Researcher: The target is a bacterial group 1 truncated hemoglobin, with this sequence: MGSAKRAEYEEMGGQVILEHISKVFYDKIYEDPWLKQYFVNVPQEHIERQQVMFMQAALGGENLYCGQTPPAAHKHMYITDDLYRARQVLLDEAFVECNASQNLIEKWLRIDDAFFNRIVKASPQDCQVRYKSDTILDFPRPLH

The starting minibinder is: QNFLIEGFTAEERKDFNDAGSKIISIFKDAVDKADGGKLTEEEKAKVKEQARKILRSFYDKHGLPYTADVEDLIQFLVVIYAN

This is the structural model for those sequences.
């Protein structure tokens, strides 16, 4: 981690802006009739902290992340293009509400894109359980 | 690192951690030598191939399958240490 990368991270708002964006983003996810179904057994504060720790490590902040890779964390979820797009709408809203800089938005989306092809699946059969106690998550878009 | 060591023996965990530390050192050295501390796509491909060789050697040694999960780990390490 170079000092220039750390300085850029701090200029973008550091941990404080990441926490703000993550809270607004997950508030929206946990209220969304479709996306919330994928998080029913996940405490919101836990996933917010994981998001912040991952992004700060990737953006040049403290490297305290010890979770799974994004593909591994999502391999039991049938994430289609449509579901991914629904998530991205909420993330874009969070960026706007938090007045995220253009530099931060571009870097965040580039980091997300690094795993897109491994997270988005064409078929439920491409999913795998992580543990024997896992189930494959596949929820149709709710009506209305 | 925790996500890939579930079920590893003590020897497998030690060797896996050693491989990871070596890869991280390779990535950090490459970034330190790069213009402006940022790797070109060609430089990224080179360090990814070095990481691949190290991890394949680990998986071969222990008779473990080299899967797409290992490639996901390499991409993850690039994002954290070489991006």
């Amino acid at each position: 981690m170079g000092s220039a990368k750390r300085a850029e991270y701090e200029e973008m708002g550091g941990q404080v802006i990441l926490e703000h964006i993550s809270k607004v983003f997950y508030d929206k996810i946990y209220e969304d009739p479709w996306l919330k179904q994928y998080f029913v057994n996940v405490p919101q504060e836990h996933i917010e902290r994981q998001q912040v720790m991952f992004m700060q490590a990737a953006l040049g902040g403290e490297n305290l992340y010890c979770g799974q890779t994004p593909p591994a964390a999502h391999k039991h979820m049938y994430i289609t293009d449509d579901l991914y797009r629904a998530r991205q709408v909420l993330l874009d809203e969070a960026f706007v509400e938090c007045n995220a800089s253009q530099n931060l938005i571009e870097k965040w989306l580039r980091i997300d894109d690094a795993f897109f092809n491994r997270i988005v699946k064409a078929s439920p059969q491409d999913c795998q359980v992580r543990y024997k106690s896992d189930t494959i998550l596949d929820f149709p878009r709710p009506l209305h | 690192q925790n996500f890939l060591i579930e079920g590893f023996t003590a020897e497998e965990r030690k060797d896996f951690n050693d491989a990871g530390s070596k890869i991280i050192s390779i990535f950090k050295d490459a970034v330190d030598k790069a213009d402006g501390g940022k790797l070109t796509e060609e430089e990224k491909a080179k360090v990814k191939e070095q990481a691949r060789k190290i991890l394949r050697s680990f998986y071969d040694k222990h008779g473990l399958p080299y899967t797409a999960d290992v490639e996901d780990l390499i991409q993850f390490l690039v994002v954290i240490y070489a991006n």

Modeller: Every structure and every effect on binding here is computed, not measured.

Researcher: The first step puts tyrosine in place of Phe3 and valine in place of Ile80 on the binder. Phe3, in a loop, rests against the target's Gln68, and Ile80, in helix 3, against its Ala57 and Ala58. What happens?

Modeller: Computed binding goes down, so the start remains the incumbent, the best design so far. The variant has no reliable placement on the target, which leaves its contacts unknown.

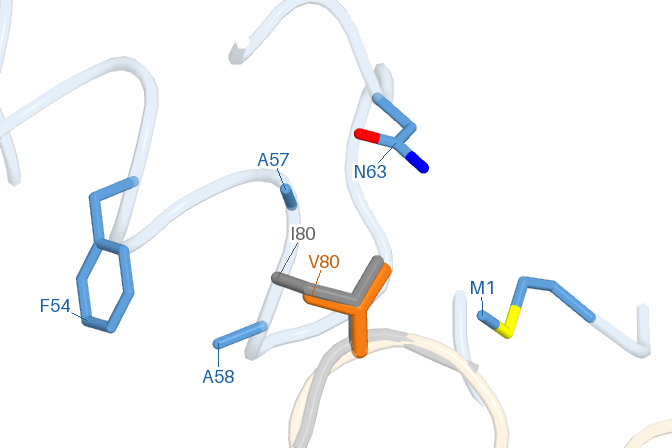
Valine (orange) in place of the binder's Ile80 (gray), with target residues including Ala57, Ala58 and Asn63 in blue. Each close-up shows one of several predicted models, with close polar atoms joined by dashes; a bond that most other predictions lack is treated as absent in the text.

Researcher: What about leucine in place of Glu6 and glutamate in place of Asp69? Loop residue 6 has no steady partner, while Asp69 in helix 3 forms a salt bridge with the target's Lys75.

Modeller: That ranks lower, and the docking is uncertain. Glutamate keeps the charge, but its extra length may suit the bridge poorly, or the leucine may be responsible.

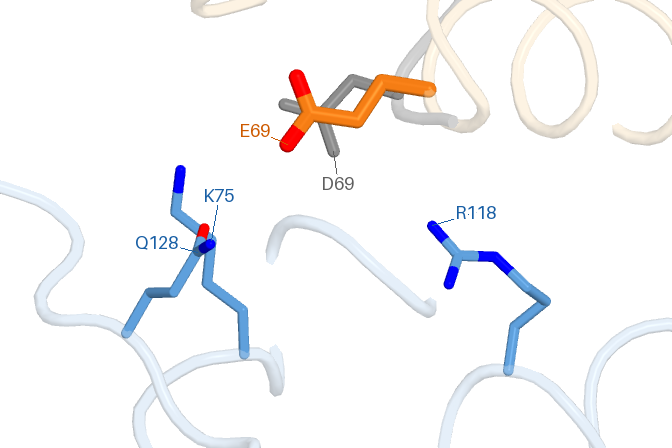
Glutamate in place of Asp69, with the target's Lys75, Arg118 and Gln128.

Researcher: Take glycine in place of Gln1, glutamate in place of Asp18 and alanine in place of Glu49. They sit in a loop, helix 1 and helix 2, none in regular contact with the target.

Modeller: The predicted effect is negative. The new residues make no steady contact either, so the interface does not explain the loss.

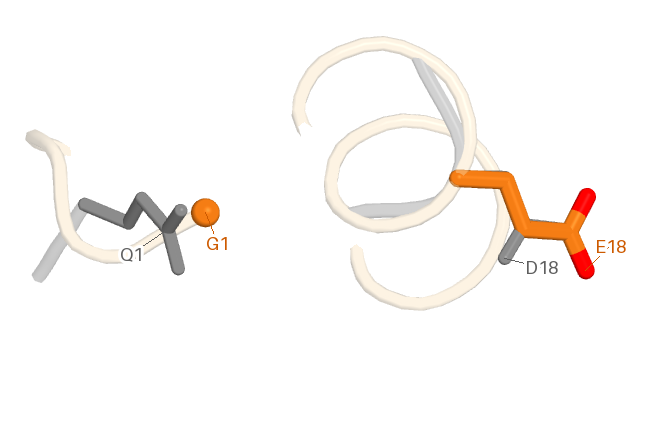
Glycine in place of Gln1 and glutamate in place of Asp18, with the old binder overlaid on the new pose.

Researcher: And methionine in place of Phe3, phenylalanine in place of Leu73 and isoleucine in place of Tyr81? Phe3 meets the target's Gln68. In helix 3, Leu73 grazes the target's Thr69 and Tyr81 hydrogen-bonds to its Asn63.

Modeller: Computed binding goes down sharply, and no dependable pose emerges. Isoleucine's side chain cannot make that hydrogen bond, which may contribute, but any of the three edits could matter.

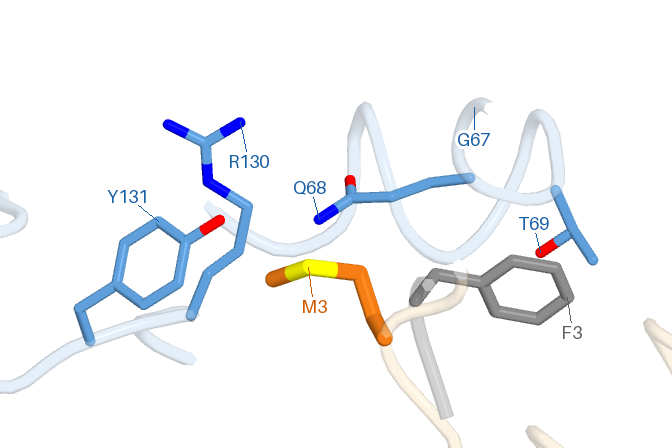
Methionine in place of Phe3, overlaid on the earlier pose near the target's Gly67, Gln68 and Thr69.

Researcher: Next come aspartate in place of Lys38, a loop residue near the target's like-charged Arg110, and tyrosine in place of Val79, which sits in helix 3 against the target's Ile111 and Phe115.

Modeller: By the model, this is far less likely to bind, and its position is unresolved. Aspartate should ease the repulsion, so tyrosine may be too bulky or polar for that hydrophobic patch, though the edits are not separated.

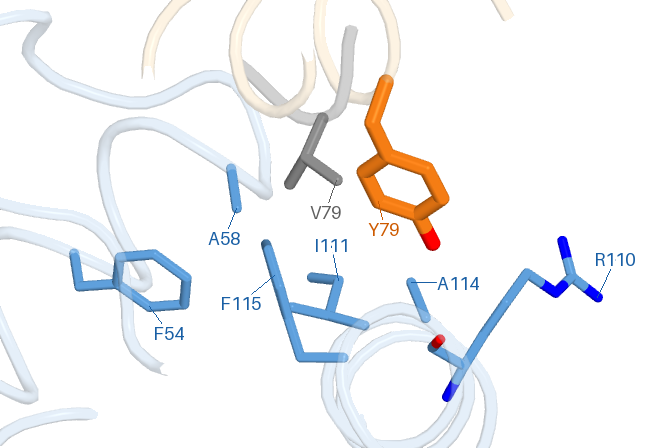
Tyrosine in place of Val79, with the target's Ile111, Ala114 and Phe115.

Researcher: How do proline in place of Glu6 and tyrosine in place of Phe76 fare? Glu6 has no stable contact, while Phe76 in helix 3 nestles among the target's Phe54, Tyr65, Thr69 and Phe115.

Modeller: The pair ranks lower. Pro6 finds no partner, and Tyr76 loses the target's Phe115 while keeping the rest. A hydroxyl may be unwelcome in this largely aromatic pocket, although proline could also constrain the loop.

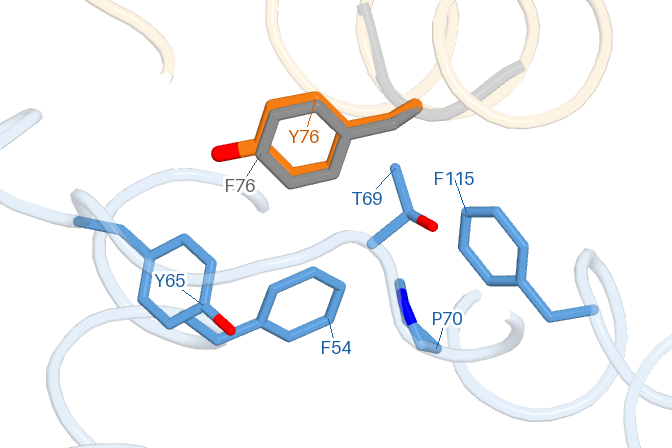
Tyrosine in place of Phe76, with the target's Phe54, Tyr65, Thr69 and Phe115.

Researcher: Suppose we have glutamine in place of Phe3 and tryptophan in place of Tyr81, changing the partners of the target's Gln68 and Asn63.

Modeller: Computed binding goes down. Gln3 hydrogen-bonds to the target's Lys75, which loses its salt bridge to the binder's Asp69. Trp81 leans on the target's Met1 and Asn63 without the old hydrogen bond. The new contacts may not repay those lost.

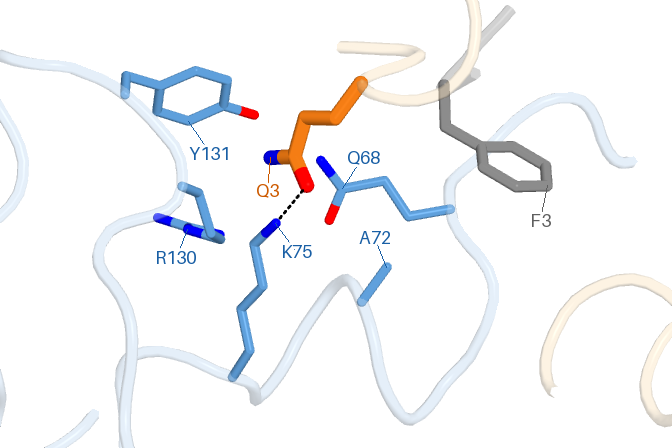
Glutamine in place of Phe3 near the target's Gln68, Ala72 and Lys75, with the old binder overlaid on the new pose.

Researcher: What of tyrosine in place of Phe3, beside the target's Gln68, with phenylalanine in place of Ile80, which covers its Ala57 and Ala58?

Modeller: That design is less likely to bind, by the model. Tyr3 shifts to the target's Ala72, and Phe80 keeps both alanines while reaching the target's Phe54 and Tyr65. Those also touch the binder's Phe76, so crowding is one possibility.

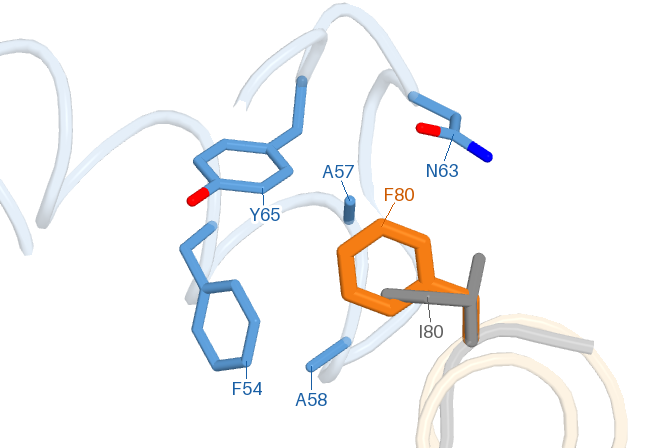
Phenylalanine in place of Ile80, with the target's Phe54, Ala57, Ala58 and Tyr65.

Researcher: Another step pairs tyrosine in place of Phe3, the neighbour of the target's Gln68, with leucine in place of Ala68, a helix 3 residue that just brushes the target's Arg118.

Modeller: Computed binding goes up, and both edits enter the incumbent. Tyr3 lies against the target's Ala72 and Lys75, and Leu68 against its Arg118. Leucine plausibly reaches the arginine's hydrocarbon stem better than alanine, but neither edit is tested alone.

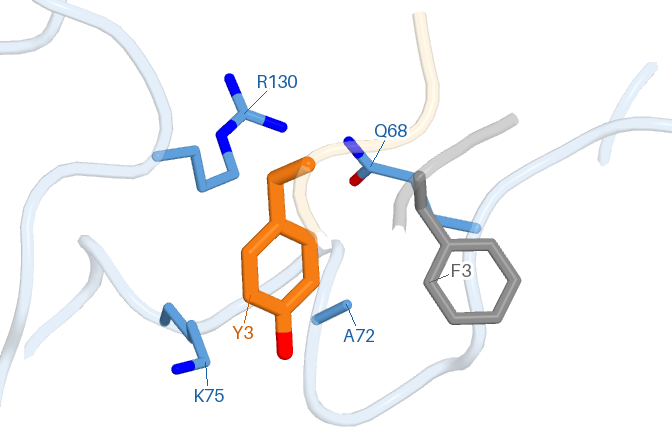
Tyrosine in place of Phe3 near the target's Gln68, Ala72 and Lys75, with the old binder superimposed on the new pose.

Researcher: Now consider glycine in place of Gln1 and valine in place of Ile80. In this incumbent, Gln1 has a backbone hydrogen bond with the target's Tyr131, and Ile80 still covers its Ala57 and Ala58.

Modeller: The predicted effect is strongly negative, with no trustworthy pose. The shorter valine may leave a gap here, or glycine may loosen the end of the chain.

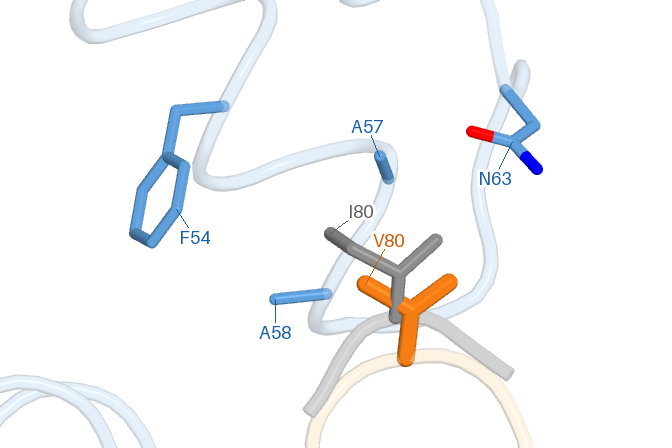
Valine in place of Ile80, with the target's Phe54, Ala57, Ala58 and Asn63.

Researcher: And leucine in place of Val79, valine in place of Ile80 and aspartate in place of Asn83? Val79 touches the target's Ile111 and Phe115, and Ile80 its Ala57 and Ala58. The terminal Asn83 hydrogen-bonds to the target's Arg110 and, by the backbone, to its Lys5.

Modeller: This ranks higher and becomes the incumbent. Leu79 adds the target's Ala114 and a backbone hydrogen bond to its Lys5. Val80 meets the target's Ala57 and Asn63, while Asp83 only skims its Lys5.

The target's Thr69 gains a hydrogen bond from Tyr3 and contact with Asp72, but loses Phe76. The binder's Asp72 also stops packing against the target's Arg118, and Gln75 loses its hydrogen bond to the backbone of the target's Ala114. Since valine at 80 appears in two earlier losses, a larger neighbour at 79 may compensate for it, though Asp83 could contribute too.

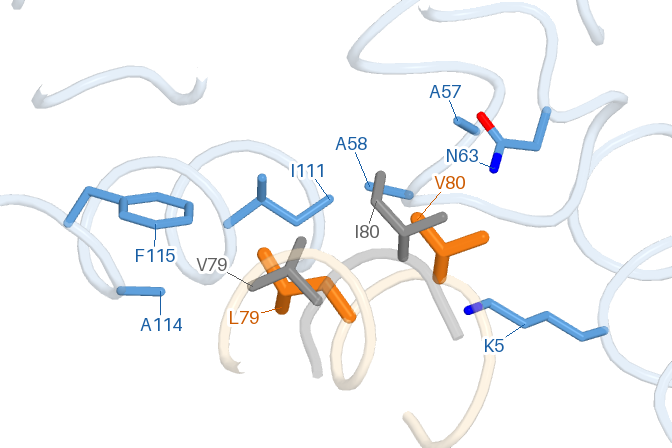
Leucine in place of Val79 and valine in place of Ile80, with the target's Lys5, Ala57, Asn63, Ile111, Ala114 and Phe115.

Researcher: What about two loop edits, methionine in place of Ile5 and asparagine in place of Gly37? Ile5 has no steady partner, and Gly37 grazes the target's Met1.

Modeller: The predicted effect is positive, and both carry forward. Neither new residue touches the target consistently, so the contacts leave this gain unexplained.

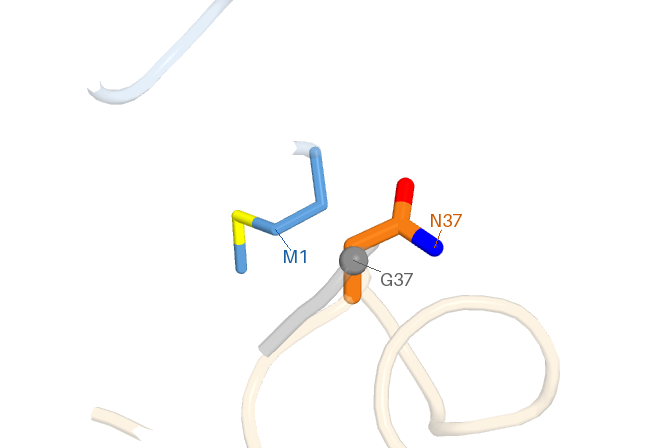
Asparagine in place of Gly37, with the target's Met1.

Researcher: Then take glycine in place of Gln1, which now brushes the target's Cys66, and glutamate in place of Asp18, which lacks a partner.

Modeller: Computed binding is about unchanged, and the incumbent stays. Neither replacement holds a contact, which fits a neutral result.

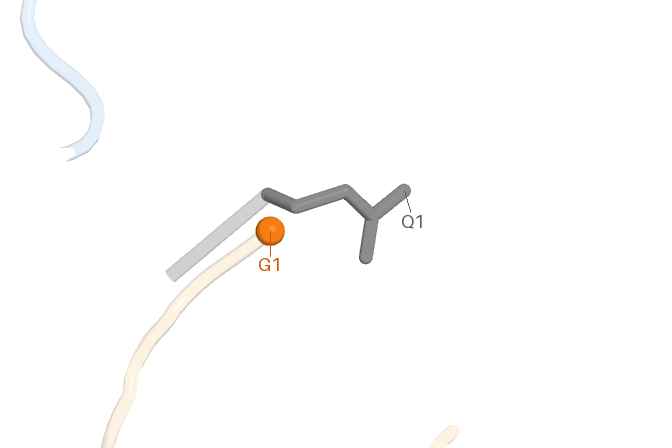
Glycine in place of Gln1, with no target residue close enough to show.

Researcher: How about arginine in place of Asn37, which has no lasting contact, and methionine in place of Leu68, which rests on the target's Arg118?

Modeller: It ranks about level, so neither is kept. Arg37 gains no partner, and Met68 keeps the same one, suggesting that either hydrophobic chain can serve there.

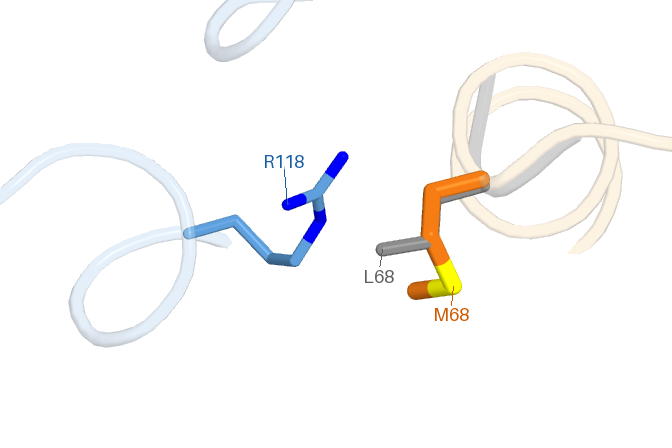
Methionine in place of Leu68, with the target's Arg118.

Researcher: Consider lysine in place of Gln1, alanine in place of Gln75 and alanine in place of Leu79. Gln1 skims the target's Cys66. Both helix 3 residues cover the target's Ala114 and Phe115, and Leu79 also engages its Ile111 and Lys5.

Modeller: By the model, the variant is much less likely to bind, and it cannot be placed with confidence. Trimming two side chains to methyl groups probably strips packing from that patch, though their separate shares are unknown.

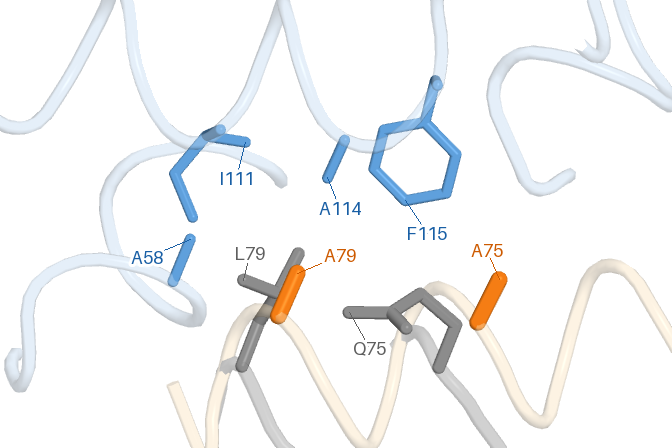
Alanine in place of both Gln75 and Leu79, with the target's Ile111, Ala114 and Phe115.

Researcher: What follows from isoleucine in place of Leu73 and leucine in place of Phe76? Leu73 hardly reaches the target's Thr69, and Phe76 lies against its Phe54 and Tyr65.

Modeller: Computed binding goes down a long way. Ile73 stays marginal, Leu76 retains only the target's Phe54, and Tyr3 loses the target's Ala72. Leucine probably cannot span the two aromatic partners as a flat ring does, and the beta-branched isoleucine may also strain the helix.

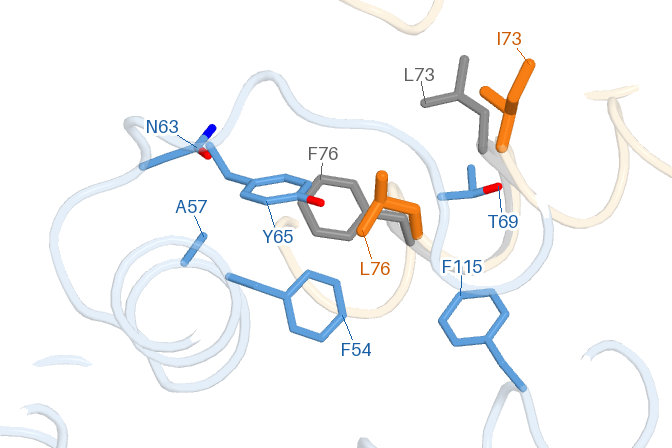
Leucine in place of Phe76 and isoleucine in place of Leu73, with the target's Phe54, Tyr65 and Thr69.

Researcher: And glycine in place of Gln1 with tyrosine in place of Leu73? The old residues lightly touch the target's Cys66 and Thr69, respectively.

Modeller: That ranks higher and becomes the incumbent. Gly1 has no steady contact and Tyr73 still only grazes the target's Thr69, so the contacts offer no clear reason. Glycine at 1 accompanies no earlier gain, which hints at the tyrosine without isolating it.

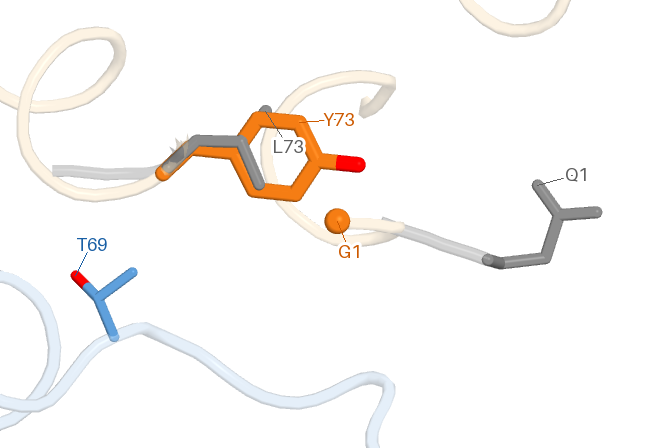
Tyrosine in place of Leu73 and glycine in place of Gln1, with the target's Thr69.

Researcher: Which design is best overall?

Modeller: That incumbent, which ranks far higher than the start and has a confidently predicted interface: GNYLMEGFTAEERKDFNDAGSKIISIFKDAVDKADGNKLTEEEKAKVKEQARKILRSFYDKHGLPYTLDVEDYIQFLVLVYAD

It carries forward Gly1, Tyr3, Met5, Asn37, Leu68, Tyr73, Leu79, Val80 and Asp83.

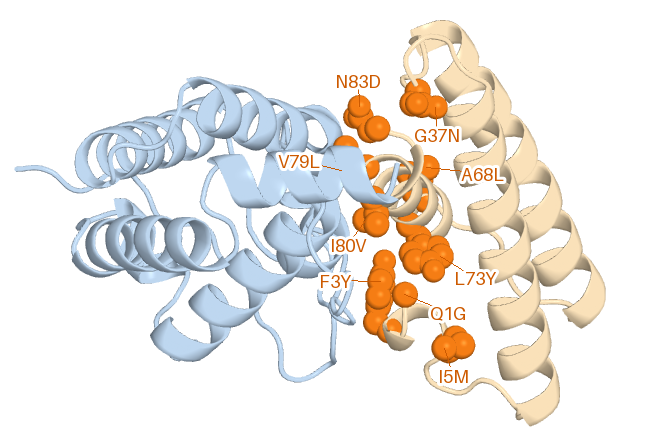
The final complex, with the target pale blue, the binder pale orange and side chains that differ from the start as orange spheres.

Researcher: So what does this target want from a binder?

Modeller: The predictions favor a largely hydrophobic face on helix 3. That means phenylalanine at 76 against the target's Phe54 and Tyr65, glutamine at 75 and leucine at 79 over its Ala114 and Phe115, and, alongside that leucine, valine at 80 against its Ala57 and Asn63.

Around this core, they favor acidic side chains facing basic ones. In the final model, the binder's Asp69, Asp72 and Asp83 form salt bridges with the target's Lys75, Arg118 and Arg110, respectively. Tyrosines at 3 and 81 hydrogen-bond to the target's Thr69 and Asn63, and leucine or methionine at 68 covers its Arg118.

They disfavor designs with tyrosine or leucine at 76, tyrosine at 79, alanines at 75 and 79, phenylalanine at 80, valine at 80 beside Val79, glutamate at 69, or isoleucine or tryptophan at 81. Every step combines edits, so each of these preferences is an inference.